# A nanobody against an Alteromonas HTH tetR-type domain-containing protein

Target sequence: MHNKEKIVAAATALFEESGLEALSVRTVAQRAGLSTIGIYSHFKGKQGLLNALYIKGCELLLNEIEGVTGKTDSDKILEASERLLDFSVSHGAYYRLVFNPTAHECIPSEEAATAFNQITHKLSSLTLPIHKKFPTPEKGSASASHILALIHGFVSLNDTGIFAYNSSASESRSDGQKTSYSLPWKDRALQAIRLHVYAIAATQ

Starting nanobody (both chains are numbered sequentially): EVQLVESGGGLVQAGESLRLSCAASGSISSFSQMGWYRQPPGKQREGVAAIASNGRIIYAESVKGRFAISKANAKNTVYLQMNSLRPEDTAVYYCKVLLFFVFYWGQGTQVTVSS

In silico complex, binder last:
Amino acid sequence: MHNKEKIVAAATALFEESGLEALSVRTVAQRAGLSTIGIYSHFKGKQGLLNALYIKGCELLLNEIEGVTGKTDSDKILEASERLLDFSVSHGAYYRLVFNPTAHECIPSEEAATAFNQITHKLSSLTLPIHKKFPTPEKGSASASHILALIHGFVSLNDTGIFAYNSSASESRSDGQKTSYSLPWKDRALQAIRLHVYAIAATQ
Amino acid sequence: EVQLVESGGGLVQAGESLRLSCAASGSISSFSQMGWYRQPPGKQREGVAAIASNGRIIYAESVKGRFAISKANAKNTVYLQMNSLRPEDTAVYYCKVLLFFVFYWGQGTQVTVSS
């Protein structure tokens, strides 16, 4: 494994274990078995490490929405939306870094911004076909931004605990098993997204 | 479409100050993130400072204490006050914004700091 890959793996492990507060050039160097000078030969300090994690988060997100197999245009959007909602739970630290980098002291690089734009471009390609009568790139990207806003709104509100009163808490109620697939807040998000998608299709 | 226009670059002596402005066109009322980036000669573009719509600010370590980012929300304009300039601050400075989940770049303004 090359040193650049070792550094990214170490940063990833620290990030996933302890979040961004544990992440520093020193802690990553210690984990990778390298000097801090060795880190700087591959990355520009903490910003470089944060951007590597940001780009990795974008790649993981893009893989989720590239894998959709739904039968209809609407089904593909709903499948992609569910996968993004699930990602916010299973890869929550990546989700929060990607969608709110300034809260995590990340200034997205040119490469990071390009990676993020690929996510929105892919979602636009999924939303464009529901504008059957007069499909334009602008309509596709507007619909994609609306769906991302709905997803992010529900994720952000869930992070505040506002949905706890409506949560079944089934993960802790009966047998301690956790499930991310039928959370009450996620069902509310998908319902809102479904209504939005159907409204667009019905007005064509 | 977002159009970004940087201004305020130029040639200055080490130790002097410059203020950069980035104005966005269109009918938009605010951006979720605005920032300044720079590309030194022969190097990759790097982040300098960013400000979120809620006023949260971050700086690159190399400019902390010397540079100050601010914005005027009503004008969709972000500013970069650059004090105590050094020859290594010589770069093309770019504005970047995040709007509707897409990043947009300006065309850049040259800052040259002579020793």

Every structure here, and every gain, loss or tie in binding, is a computational estimate rather than a measurement.

## CDR3 and CDR2

Q: Mutant 1 changes the binder's F to G at position 100, a CDR3 residue that grazes target S145. In the model, does this tighten or loosen the complex?

A: It loosens it greatly, leaving no reliable pose. So faint a contact hardly explains this, though glycine may make the loop too flexible here.

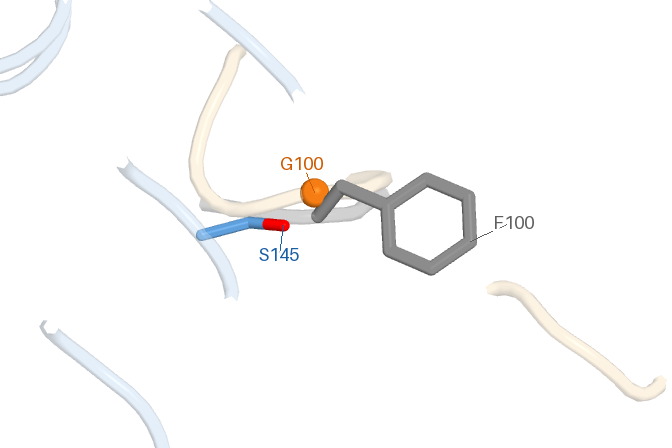
F to G at position 100 near target S145, with the old side chain gray, the new one orange and target residues blue. Each close-up shows one of several predicted models, with close polar atoms joined by dashes; a bond that most other predictions lack is treated as absent in the text.

Q: Mutant 2 makes A to G at position 50, R to K at 56, Y to I at 59 and L to V at 98. In CDR2, A50 rests on target I107, Y59 brushes it, and R56 lies against target T102 and A103. CDR3's L98 skims target F116. Do the predictions advise avoiding this set?

A: Yes, predicted binding drops sharply and the pose becomes uncertain. All four side chains shrink, perhaps loosening the fit, but none can be singled out.

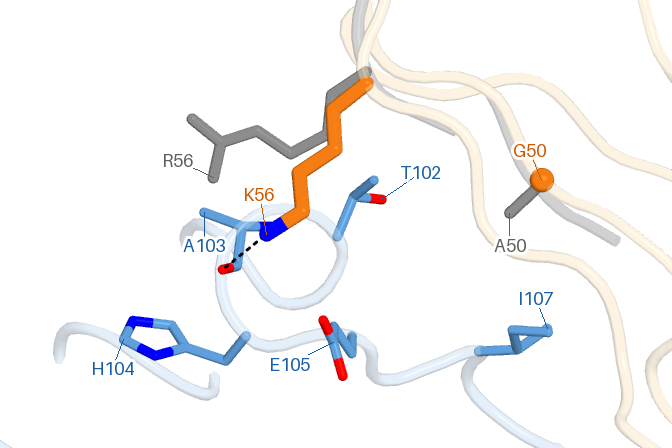
R to K at position 56 and A to G at 50, with target T102, A103 and I107.

Q: Mutant 3 makes F to Y at position 103. This CDR3 ring contacts target P108, A113 and F116, while its backbone hydrogen-bonds to target N117. How is the modelled bound state affected?

A: It is stabilised. Tyrosine keeps those contacts and adds a hydrogen bond to target Y54, the likely source of the gain. This mutant becomes the parent sequence.

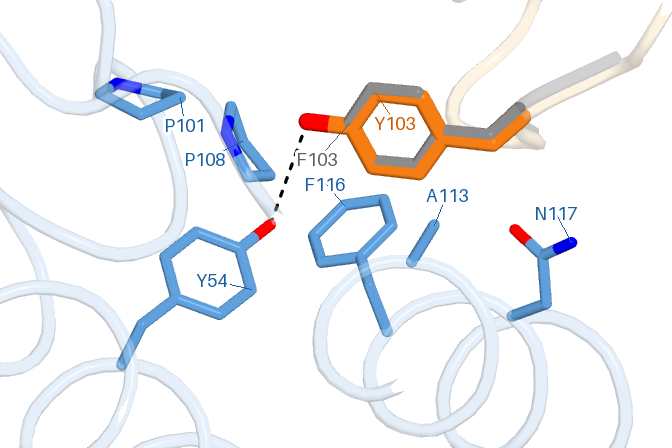
F to Y at position 103, with target Y54, A113, F116 and N117.

Q: Mutant 4 pairs R to K at position 56 with F to G at 100. In this parent, R56 contacts target T102 and A103, hydrogen-bonds to the T102 backbone and forms a salt bridge with target E105. F100 leans on target S145. Tighter or looser predicted binding?

A: Tighter, and both mutations are carried forward. K56 keeps the packing and salt bridge without the hydrogen bond, and G100 only grazes target T120 and S145. These contacts do not explain the gain. Both mutations appeared in earlier, poor mutants, so context evidently matters.

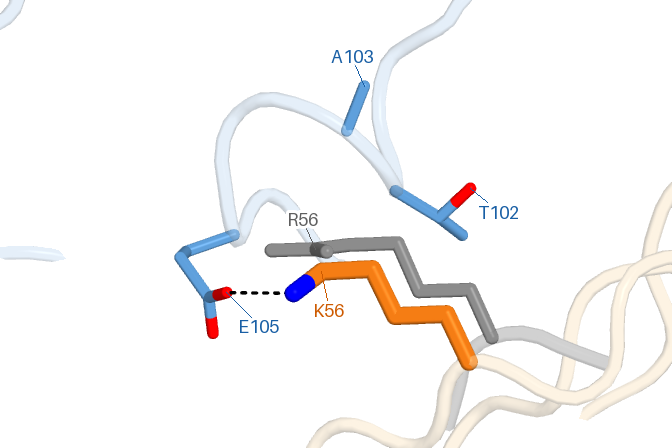
R to K at position 56, with target T102, A103 and E105.

## The T102 to I107 stretch and the CDR3 loop

Q: Mutant 5 makes A to G at position 52, K to R at 56, I to L at 58 and Y to V at 103. A52 touches target T102, K56 pairs with target E105, and I58 covers target T102, E105, C106 and I107. Y103 meets target Y54, A113, F116 and N117. Is predicted binding up, down or flat?

A: Far down, with no dependable pose. Losing the ring at 103 is a plausible cause, though the other mutations may contribute.

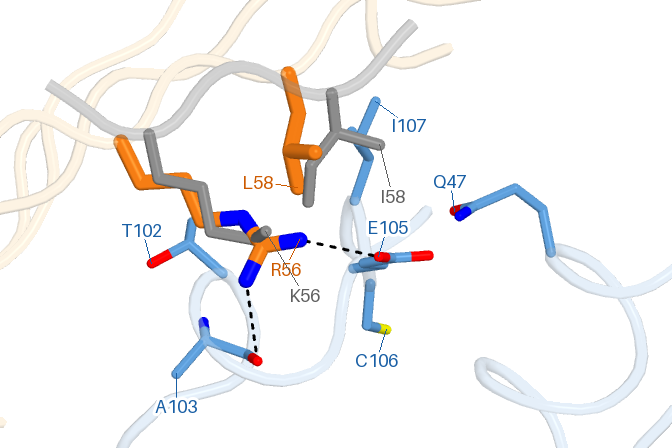
I to L at position 58 and K to R at 56, with target T102, E105 and I107.

Q: Mutant 6 makes K to N at position 56 and K to S at framework-adjacent CDR3 position 96. K56 contacts target T102, A103 and E105, and K96 hydrogen-bonds to the target's P108 backbone. I need predicted binding at least as good as the parent sequence's. Does this clear the bar?

A: Yes, it roughly matches the parent, which is retained. N56 only brushes target T102 and A103, S96 has no lasting contact, and binder Y103 loses its bond to target Y54. These polar links seem dispensable here.

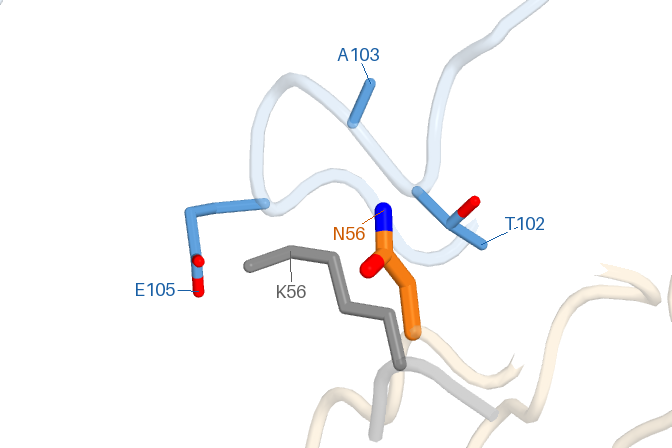
K to N at position 56, with target T102, A103 and E105.

Q: Mutant 7 makes F to W at position 101 and V to A at 102. F101 nestles among target F99, F116, S145, L148 and A149, and its backbone hydrogen-bonds to target T120, which V102 also touches. Does the modelled complex tighten or loosen?

A: It loosens drastically, and no pose is trustworthy. Tryptophan may be too bulky for this largely hydrophobic pocket, or alanine too small to support the loop.

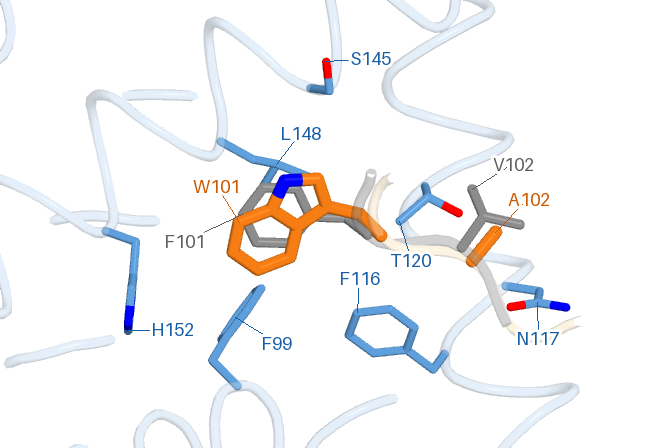
F to W at position 101 and V to A at 102, with target F99, F116, T120 and L148.

Q: Mutant 8 makes K to L at position 56, which contacts target T102, A103 and E105, and Y to K at 59, which skims target I107. Should this pair be avoided?

A: Yes, predicted binding falls steeply. L56 keeps only target T102, K59 still skims I107, and binder Y103 loses its bond to target Y54. Mutant 6 lost that bond and the salt bridge harmlessly, so the cause may instead be a greasy residue at a polar site, or removal of the Y59 ring.

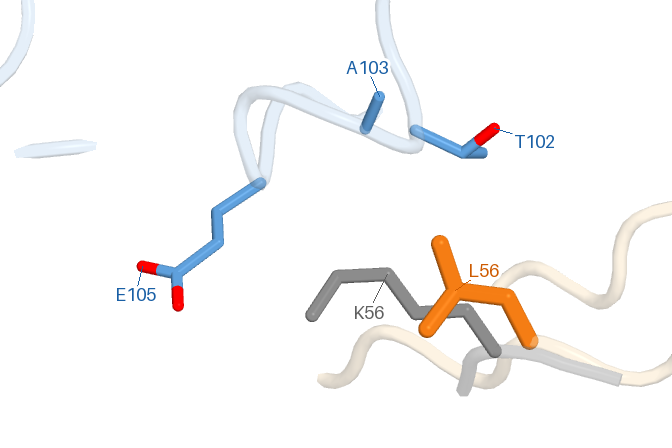
K to L at position 56, with target T102, A103 and E105.

## CDR1 and the CDR3 contacts

Q: Mutant 9 makes Q to E at position 33, I to A at 57, L to G at 99 and Y to F at 103. CDR1's Q33 lightly touches target P101, T102, C106 and P108, while I57 and L99 have no stable contacts. Y103 meets target Y54, A113, F116 and N117. How would you characterise the impact on the modelled bound state?

A: It is strongly stabilised, giving a new parent sequence. E33 settles against target P101 and hydrogen-bonds to both the backbone and side chain of target T102. A57 and G99 stay out of contact, and F103 gives up the Y54 bond. Binder K56 gains a bond to the target's A103 backbone, while binder R45, A50 and K56 lose some packing. Glutamate, a good hydrogen-bond acceptor, may drive the gain, but it is not tested alone.

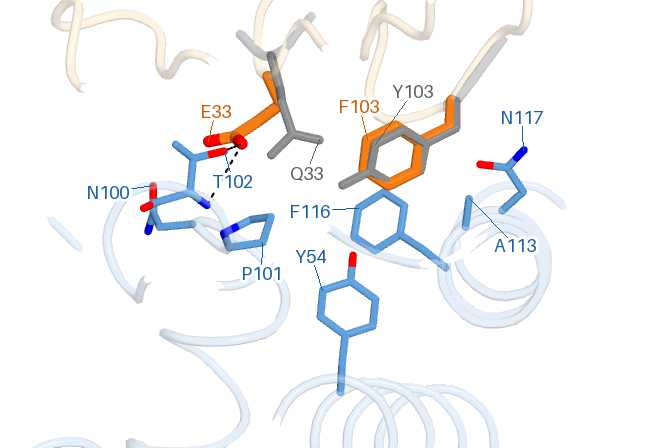
Y to F at position 103 and Q to E at 33, with target Y54, P101, T102 and F116.

Q: Mutant 10 makes A to H at position 50, L to I at 98, F to L at 101 and V to Y at 102. A50 grazes target T102 and I107, L98 rests on target F116, F101 occupies its pocket and V102 touches target T120. Tighter or looser in the model?

A: Much looser, without a credible pose. Leucine may underfill the pocket, while the larger residues at 50 and 102 may crowd their neighbours.

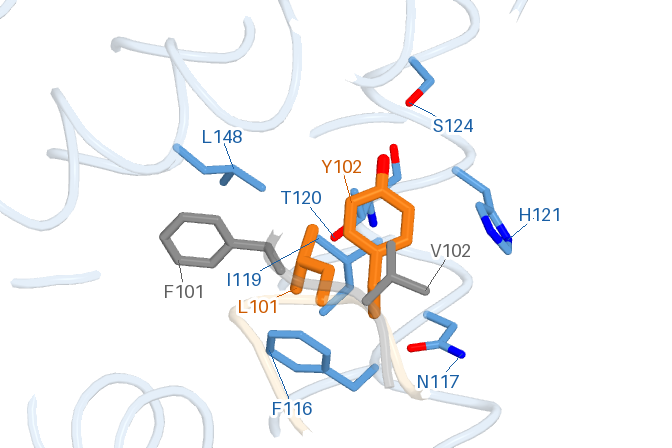
F to L at position 101 and V to Y at 102, overlaid on the parent's pose, with target F116, T120 and L148.

Q: Mutant 11 makes E to Q at position 33, G to L at 99, G to F at 100 and V to F at 102. E33 grips target P101 and T102, G99 has no stable contact, G100 brushes target T120 and S145, and V102 touches T120. Predicted binding: up, down or flat?

A: Sharply down, despite added contacts. F100 meets target S145, F102 spans target N117, T120 and H121, and binder A50 and K96 regain contacts. L99 remains unengaged. Q33 keeps its bond to the target's T102 side chain but loses the backbone bond and P101 packing. That loss, or a bulkier CDR3, could be responsible.

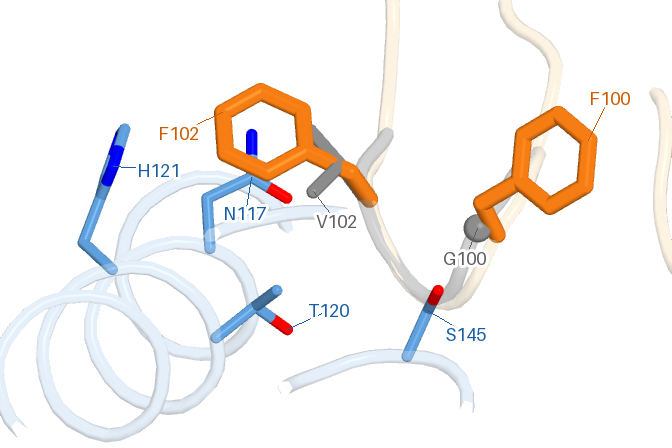
V to F at position 102 and G to F at 100, with target N117, T120, H121 and S145.

Q: Mutant 12 makes A to Y at position 52, which touches target T102, and F to L at 103, which lies on target A113 and F116. Is it predicted to at least equal the parent sequence?

A: No, it falls far short and has no settled pose. Tyrosine may not fit at 52, and leucine may be a poor substitute for a flat ring.

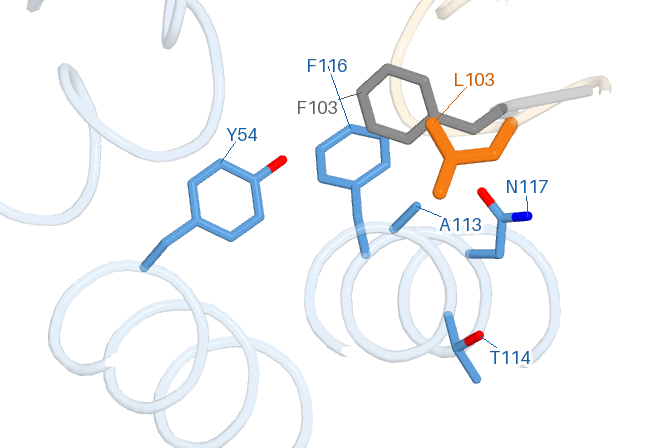
F to L at position 103, overlaid on the parent's pose, with target A113, F116 and N117.

## Binder position 58 and its surroundings

Q: Mutant 13 makes I to T at position 58 and F to G at 103. I58 covers target T102, E105, C106 and I107, and F103 lies on target A113 and F116. Does the computed complex tighten or loosen?

A: It loosens severely, with no convincing pose. Stripping hydrophobic surface from two separate patches is the likely reason.

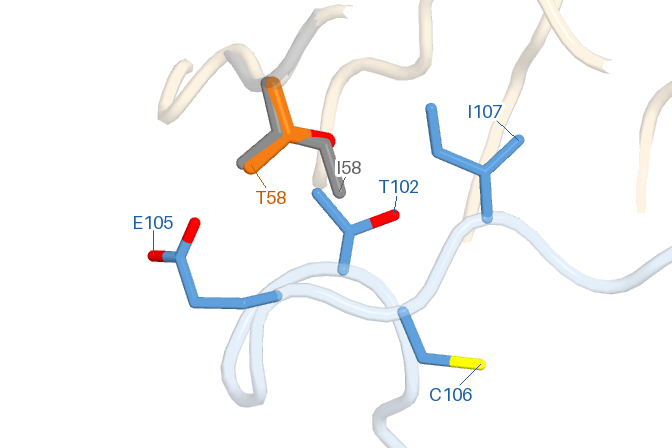
I to T at position 58, overlaid on the parent's pose, with target T102, E105, C106 and I107.

Q: Mutant 14 makes I to H at position 51, I to Y at 58, K to I at 96 and V to L at 102. I51 grazes target T102, I58 covers the same stretch as before, K96 skims target P108 and A113, and V102 touches target T120. Is this a set to avoid?

A: Yes, predicted binding plunges and the pose is unresolved. Larger residues at 58 and 102 may disturb the fit, though no single cause is established.

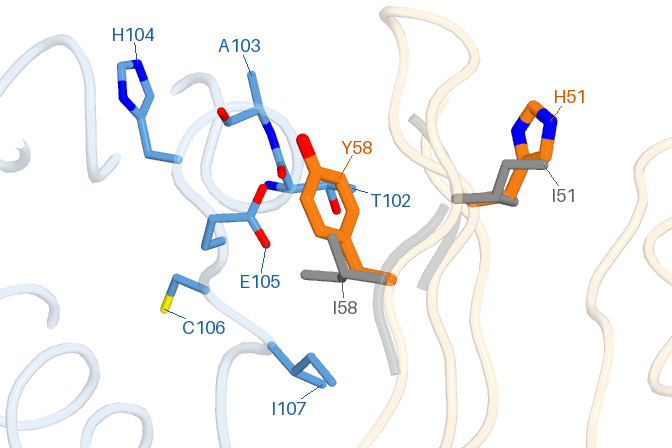
I to Y at position 58 and I to H at 51, overlaid on the parent's pose, with target T102, E105 and I107.

Q: Mutant 15 makes only I to T at position 58, the residue covering target T102, E105, C106 and I107. What happens to the modelled bound state?

A: It is greatly destabilised. T58 hydrogen-bonds to the target's T102 backbone and still touches E105 and I107, but no longer packs against T102 or C106. Binder K56 loses its salt bridge, while binder A50 and K96 regain contacts. The new bond apparently cannot replace isoleucine's hydrophobic coverage.

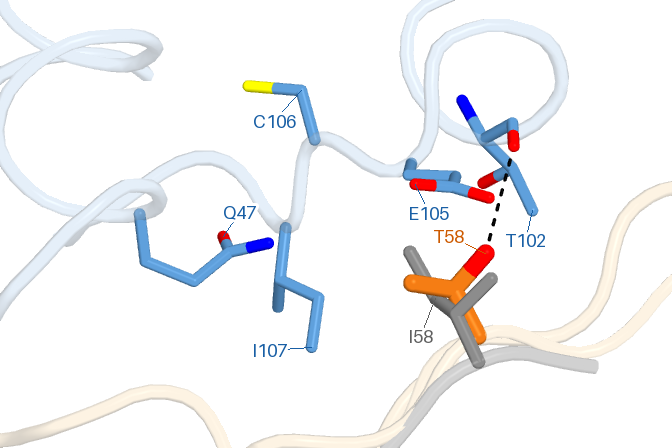
I to T at position 58, with target T102, E105, C106 and I107.

Q: Mutant 16 makes A to Q at position 50, A to N at 52, I to H at 58 and V to T at 102. A50 brushes target T102 and I107, A52 touches T102, I58 spans both, and V102 meets target T120. Tighter or looser predicted binding?

A: Far looser, with no clear pose. All four mutations put polar groups where nonpolar side chains sat, which probably spoils the packing.

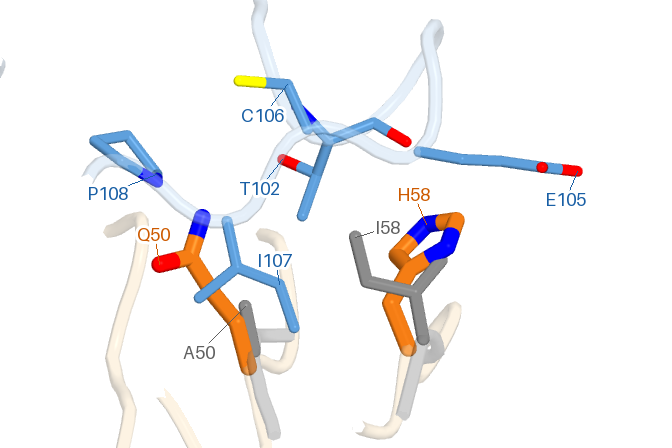
I to H at position 58 and A to Q at 50, with target T102, C106 and I107.

## What this target wants

Mutant 9 is the best design, with a confident modelled interface and far better predicted binding than the start. It carries E33, K56, A57, G99 and G100.

Final sequence: EVQLVESGGGLVQAGESLRLSCAASGSISSFSEMGWYRQPPGKQREGVAAIASNGKAIYAESVKGRFAISKANAKNTVYLQMNSLRPEDTAVYYCKVLGGFVFYWGQGTQVTVSS

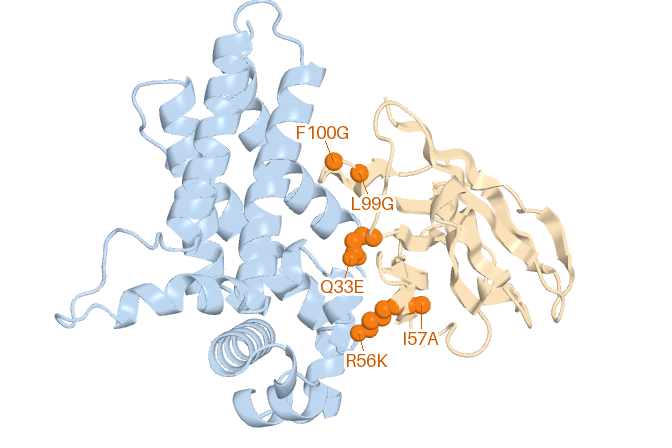
The whole final complex, with the target pale blue, the binder pale orange and side chains that differ from the start as orange spheres.

On the target's helices, the predictions favor binder F101 in the pocket around target F99, F116 and L148, and a ring, F or Y, at binder position 103 against target A113 and F116. Backbone hydrogen bonds to target T120 and N117 hold this loop, flanked by binder L98 and V102.

Along target P101 to I107, they favor isoleucine at binder position 58, small alanines at 50 and 52, glutamate at 33 to bond with target T102, and a polar residue at 56. In the framework, binder Y37 holds target I107 and P108, and R45 and W105 meet target E110, though these three are never varied.

The predictions argue against threonine at binder position 58 and, from combined mutations only, against replacing F101 or V102, removing the ring at 103, or enlarging 50 and 52. Glycine at 100 is favored only in some backgrounds, and extra contacts alone do not ensure better predicted binding.